Our target is a transcription cofactor from Solanum, or possibly one domain of it: MEMNIDNNTPAPVHSTVQTENENGVDWQEELYQKIKSMKEMYLSDVNNLYEKIASEVQHSLPNDRIEKLKMLKMTLERIMLFLRLNKHDINLVQKEKLPSVEKHISFFLSGKNLHKPTSSPMQG

Our starting design is a 65-residue minibinder: NEELEALLEIMQSLKEEYKRLVLEVISNSKINKKDIEYYKKKLRKLYTLIIDVMAEYVKLFDRDQ

A model of the two together, with the target as the first chain:
Amino acid sequence: MEMNIDNNTPAPVHSTVQTENENGVDWQEELYQKIKSMKEMYLSDVNNLYEKIASEVQHSLPNDRIEKLKMLKMTLERIMLFLRLNKHDINLVQKEKLPSVEKHISFFLSGKNLHKPTSSPMQG
Amino acid sequence: NEELEALLEIMQSLKEEYKRLVLEVISNSKINKKDIEYYKKKLRKLYTLIIDVMAEYVKLFDRDQ
């Protein structure tokens, strides 16, 4: 009698073995929790930057600036797809991408307050 | 990765200047329309430079992969 909610997993036997390691620590679950934490911390700001850049792509005439904007748009789209990964999509390729995604987010959001107006005390 | 470090310093400087200009606008209760246009123009130029630095970062990162 095994049990528990573990019998609730629909996974075939051959697909479940890859998620556990010798220490009993599920590295895939640990990575998923890290990605989920990054999503909670950063996805909103990443999406705001994306929408601003995507809007500029739509309203720009073709020129050398549009190429830069399109590249950034695609990069931000890939980052947002990464942040939205679910656990069963996470494999070694995704594990290797995590440091790169963190570096891009850190760079794009450094000093992330490209100042959105905040209420300041009125003086007059 | 000296190039990446240089881009980080440039990005930080640009974003600090952007923030400083926004704070100048917010803290000036007597700002007029001519001043608003001046600040909009400067902020747009800084935003454009920030976009350029982001693009360079991505290109440099992709080259090193």

The site is mostly helical. On the target, L49, I53, L69, M71, L72, F107 and F108 offer hydrophobic surface, with K52, E56, R65 and K68 to one side and S100, K103, H104 and the loop residue S110 to the other. The binder's second helix makes most of the contact, while its first reaches F107, F108 and S110. Every structure and every effect on binding here is computed, and none is measured. Each variant is built on the best design so far, which I'll call the current lead.

We begin with Y47F. The binder's Y47, on the second helix, rests against target K52 and E56 and hydrogen-bonds to E56. Once this variant is adopted, the binder is predicted to bind about as before. F47 still touches both residues, but its hydrogen bond is gone, as is one from the backbone of binder T48 to target R65. Apparently these bonds add little, and we keep the starting design.

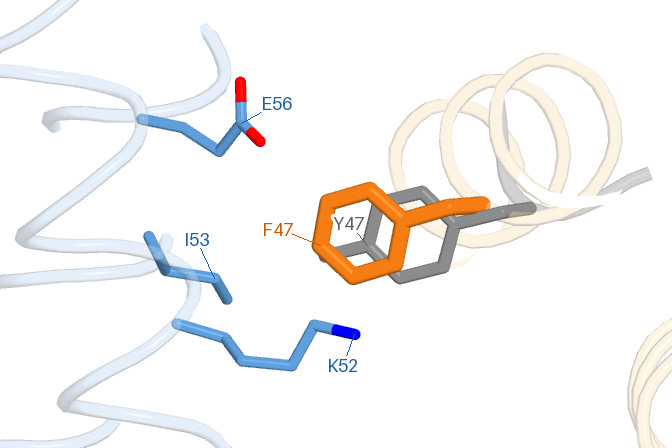
Y47F beside target K52, I53 and E56, with the old side chain in gray, the new one in orange and target residues in blue. These views use one predicted model apiece and draw its polar contacts as dashes; the text counts only contacts that most of the models share.

Next is K33P, at a second-helix position with no steady contact to the target. With the proline included, the binder is expected to track the current lead closely. P33 makes no steady contact either. Proline can disrupt a helix, but this spot seems to tolerate it. The lead stands.

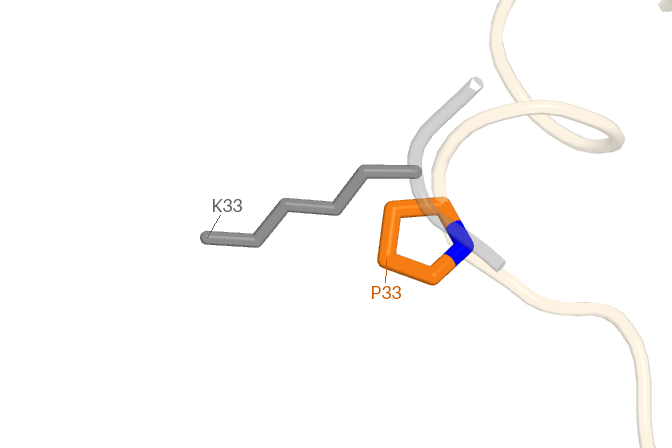
K33P, with no target residue close enough to be drawn.

Now I50M. Binder I50 is also on the second helix and has no lasting hold on the target. Relative to the current lead, the substitution seems to disfavor complex formation in the prediction. M50 gains no steady contact, so the interface doesn't explain the decline. Perhaps the branched isoleucine supports the binder's own fold better. We keep I50.

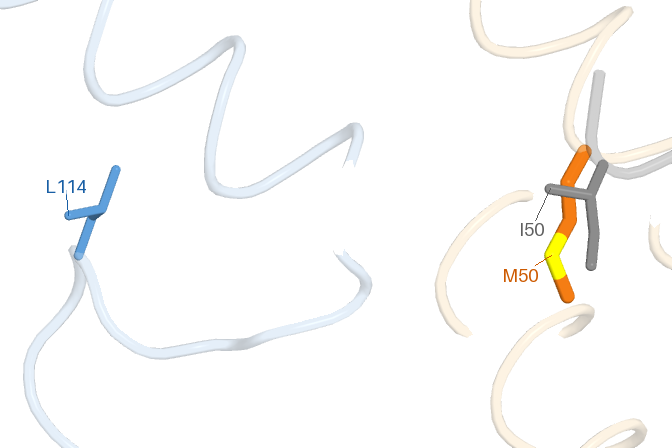
I50M, shown with target L114.

Consider Y57W. The binder's Y57, farther along that helix, lies against target H104 and F107 and hydrogen-bonds to the backbone of K103. With tryptophan here, predicted affinity increases. W57 gives up the hydrogen bond and lies against K103, H104 and F107, while binder L7 and V53 lose contact with F107. The broader ring probably covers this patch well enough to outweigh those losses. This variant becomes the current lead.

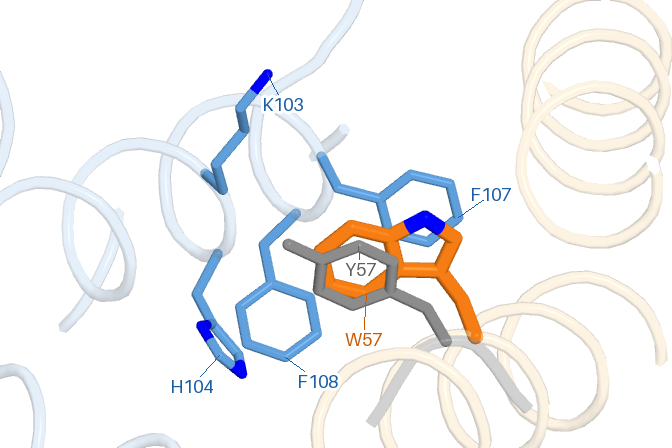
Y57W among target K103, H104, F107 and F108.

We cross to the first helix for M11Y, where the binder's methionine touches target F107. The computed verdict is that this variant likely binds more tightly than the current lead. Y11 contacts both F107 and F108 and hydrogen-bonds to the F108 backbone. Binder Q12 now reaches target S110, though binder I51 loses target I53. Tyrosine plausibly suits this spot because it offers a ring to the phenylalanines and a hydroxyl to the backbone. We carry Y11 forward alongside W57.

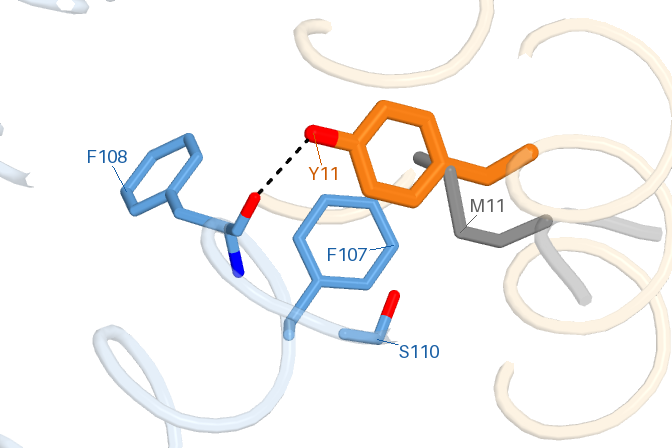
M11Y with target F107, F108 and S110.

Next door is Q12K, replacing the binder glutamine that touches target S110. Compared with the current lead, it produces equivalent predicted binding. K12 touches S110 too, which suggests that either long polar side chain will serve beside this loop. Q12 stays.

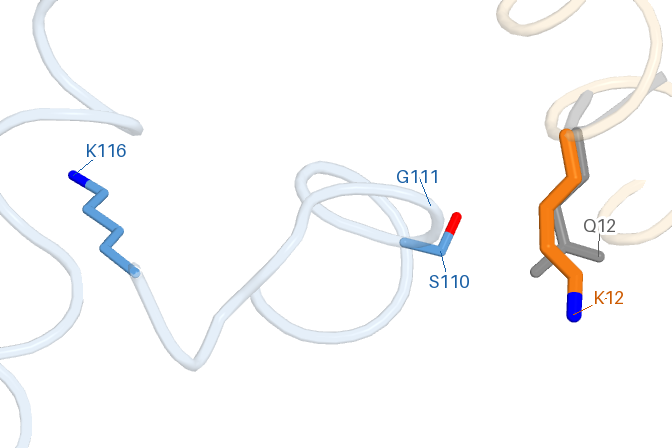
Q12K near target S110, G111 and K116.

Back on the second helix we have V53I, where the binder's valine only grazes target F107. With the substitution in place, modelled binding is much as it was. I53 on the binder also just brushes F107, so the extra carbon seems to find little to do. A hydrogen bond appears between binder Q65 and target S100, without evident benefit, and we keep the valine.

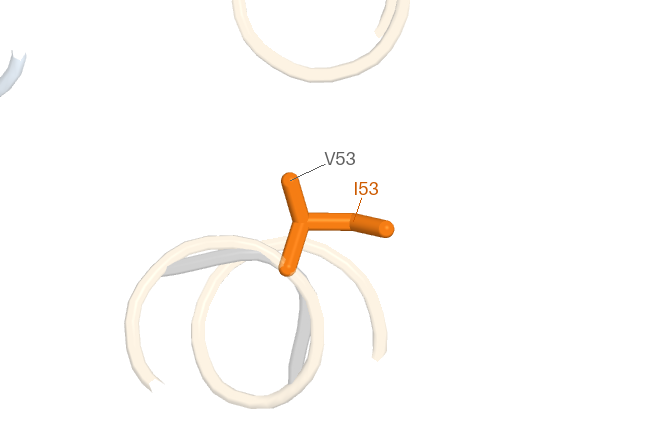
V53I, with no target residue near enough to appear.

Then comes V58F. Binder V58 nestles against target M71, L72 and F108. As long as the phenylalanine is included, the binder is predicted to underperform the current lead. The binder shifts on the target, and F58 meets L72, T75, H104 and F107. Some neighbors gain contacts, but the salt bridge from binder D52 to target K68 goes, along with binder Q12's contact to S110 and binder I51's to L69. The ring is probably too bulky for the space valine fills, so V58 remains.

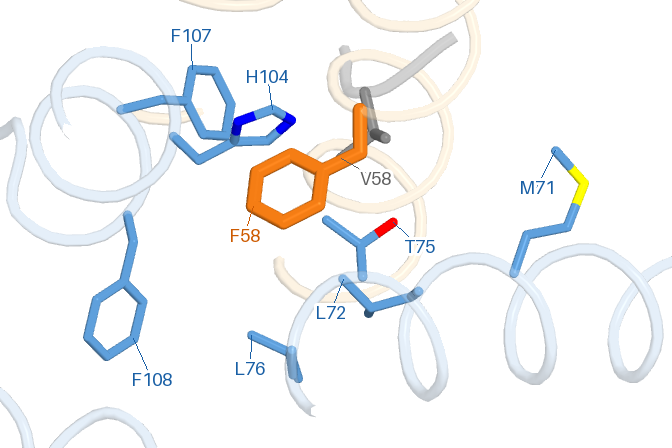
V58F surrounded by target M71, L72, T75, L76, H104, F107 and F108.

Near the end of that helix is D62Y, replacing a binder aspartate that hydrogen-bonds to target H104. Relative to the current lead, it seems to leave computed complex formation unaffected. Y62 leans on H104 without the hydrogen bond. One interaction may offset the other, or neither may matter much. The lead is unchanged.

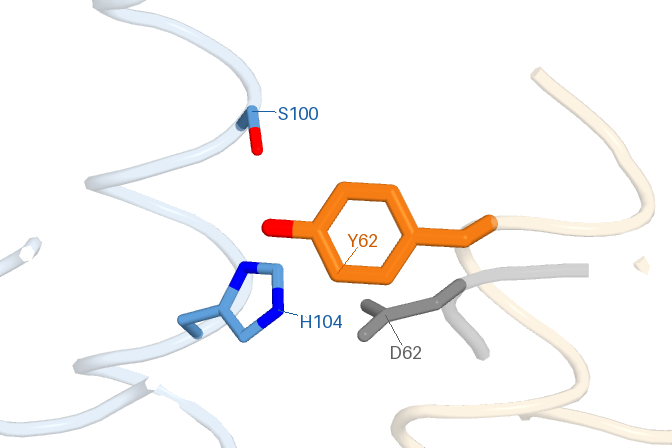
D62Y beside target S100 and H104.

Now take W57V, at the binder tryptophan that spans target K103, H104 and F107. With valine here, predicted affinity falls sharply. V57 reaches only F107, and the binder settles into a different position. Binder F61 trades target S100 for F107, and binder D62 loses its bond to H104. A small side chain presumably leaves too much of this patch uncovered. We keep the tryptophan.

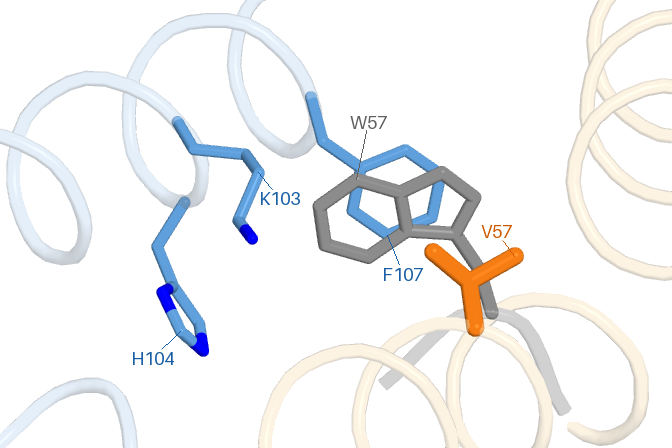
W57V with target K103, H104 and F107.

In I51L, we change a second-helix residue that sits against target L69 and L72. The prediction puts this variant on par with the current lead. L51 keeps L69 and reaches target I53 and E56, while binder A55 picks up contact with L72. The two isomers seem to cover this largely hydrophobic area differently but equally well. I51 stays.

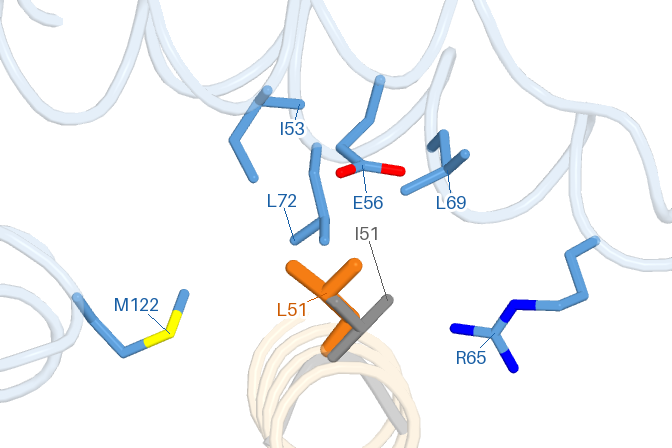
I51L among target I53, E56, R65, L69, L72 and M122.

With W57Y, the original tyrosine replaces the tryptophan lying on target K103, H104 and F107, now with Y11 present in the binder. Compared with the current lead, this produces much looser predicted binding. Y57 touches H104 and F107 and regains its hydrogen bond to the K103 backbone, but binder M54 loses F107 and binder D62 loses its bond to H104. The recovered bond apparently cannot make up for the larger ring, which may also help seat its neighbors. W57 is retained.

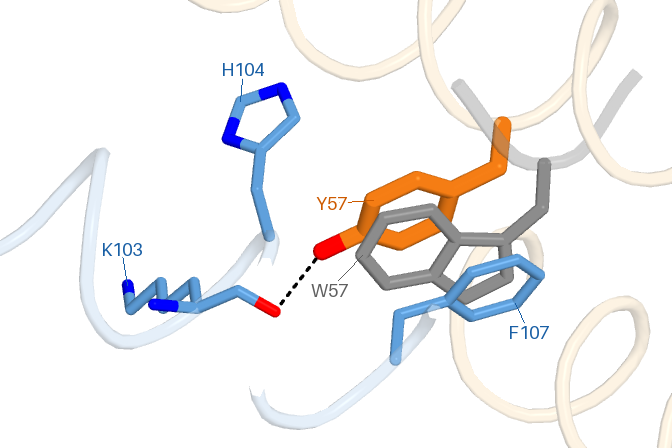
W57Y against target K103, H104 and F107.

W57F puts phenylalanine in place of that same tryptophan, over the same target residues. Once it is adopted, the binder is expected to bind more loosely. F57 still touches K103, H104 and F107, and binder L7 regains F107, but binder M54 loses F107 and binder Q12 loses S110. The milder decline than with valine or tyrosine may reflect its continued nonpolar contact with K103. Even so, the larger ring seems the better fit, and we keep it.

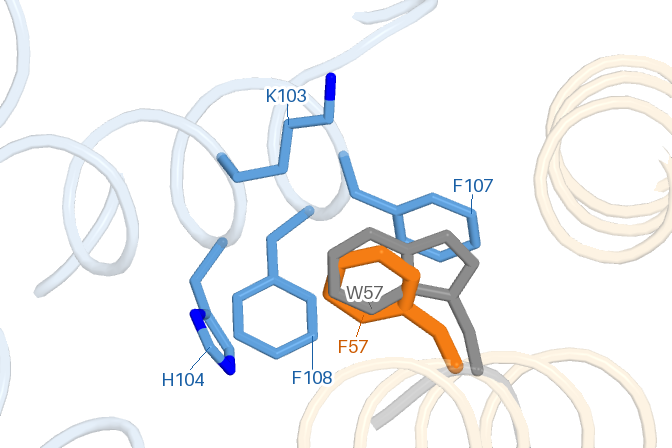
W57F with target K103, H104, F107 and F108.

We return to binder Y47, which in the current lead touches target E56, for Y47S. With serine included, the binder should track the lead closely, according to the prediction. S47 leaves E56 and only skims target R65. Taken with Y47F, this suggests that neither the ring nor the bond to E56 carries much weight. Y47 stays.

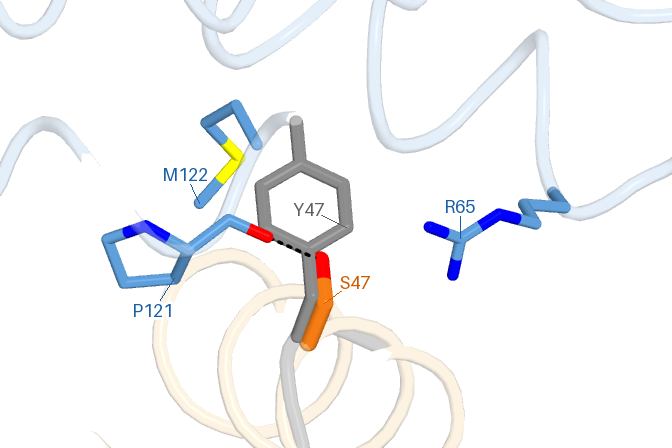
Y47S with target R65, P121 and M122, the old binder laid onto the new pose.

Next, D62N removes the charge from the binder residue that hydrogen-bonds to target H104. It appears to leave modelled complex formation about where it is. N62 makes only glancing contact with H104, and binder I51 gains target R65. Since tyrosine is tolerated too, this hydrogen bond looks dispensable. We stay with the current lead.

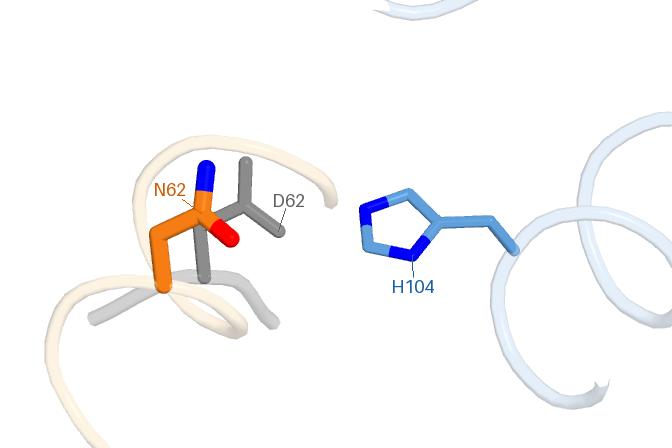
D62N next to target H104.

Consider T48D, where the binder's second-helix threonine rests against target R65. With aspartate here, predicted affinity stays put. D48 keeps that contact and adds a salt bridge and a backbone hydrogen bond to R65. The charges are complementary, but the cost of shedding water may cancel the gain, and binder D52 already pairs with this arginine. T48 remains.

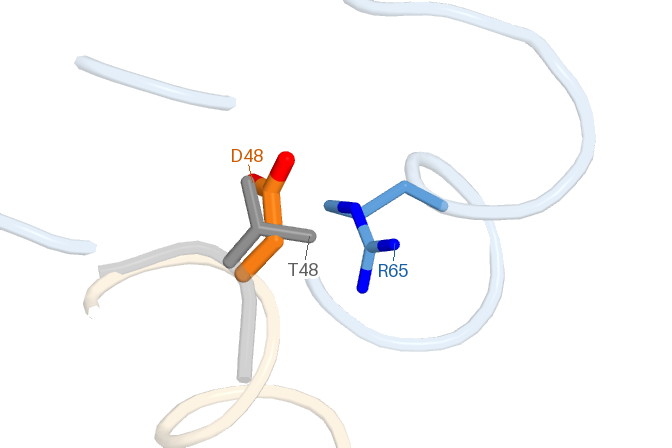
T48D beside target R65.

Now A55K. The binder's small A55, on the second helix, sits against target K68. The computed verdict is far looser binding than the current lead. No reliable bound arrangement emerges, so we cannot read new contacts. A long, positive side chain could crowd this close approach and repel K68, though that is only an inference. We keep the alanine.

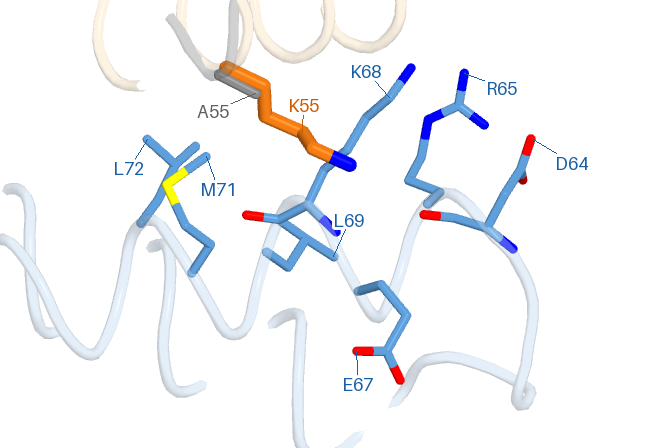
A55K laid onto the earlier design's pose, with target D64, R65, E67, K68, L69, M71 and L72.

The best design overall therefore carries Y57W and M11Y. It is predicted to bind far better than the starting design, with a confidently modelled interface: NEELEALLEIYQSLKEEYKRLVLEVISNSKINKKDIEYYKKKLRKLYTLIIDVMAEWVKLFDRDQ

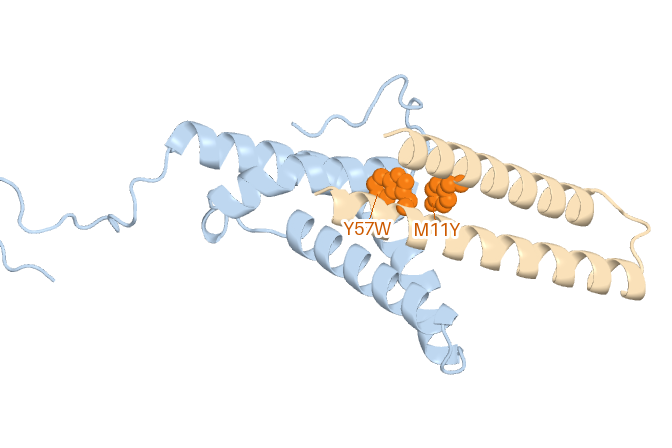
The final complex, with the target in pale blue, the binder in pale orange and the side chains that differ from the start as orange spheres.

So what does this target want from a binder? The predictions favor broad aromatic coverage around its F107 and F108. That means tryptophan at binder position 57, spanning target K103, H104 and F107, and tyrosine at position 11, touching both phenylalanines and bonding to the F108 backbone. They favor compact side chains where the second helix comes close: valine at 58, against target M71, L72 and F108, and alanine at 55, against K68. At 51, isoleucine and leucine serve equally.

Binder L8, M54 and F61 add hydrophobic contact, D52 pairs with target R65 and K68, and K15 bonds to the S110 backbone, but none of these is varied here, so their importance is untested. Binder positions 12, 33, 47, 48, 53 and 62 accept the substitutions tried, and extra polar bonds alone bring no predicted gain. The predictions argue against a smaller side chain at 57, a bulky ring at 58, lysine at 55, and methionine at 50, even though that position makes no steady contact with the target.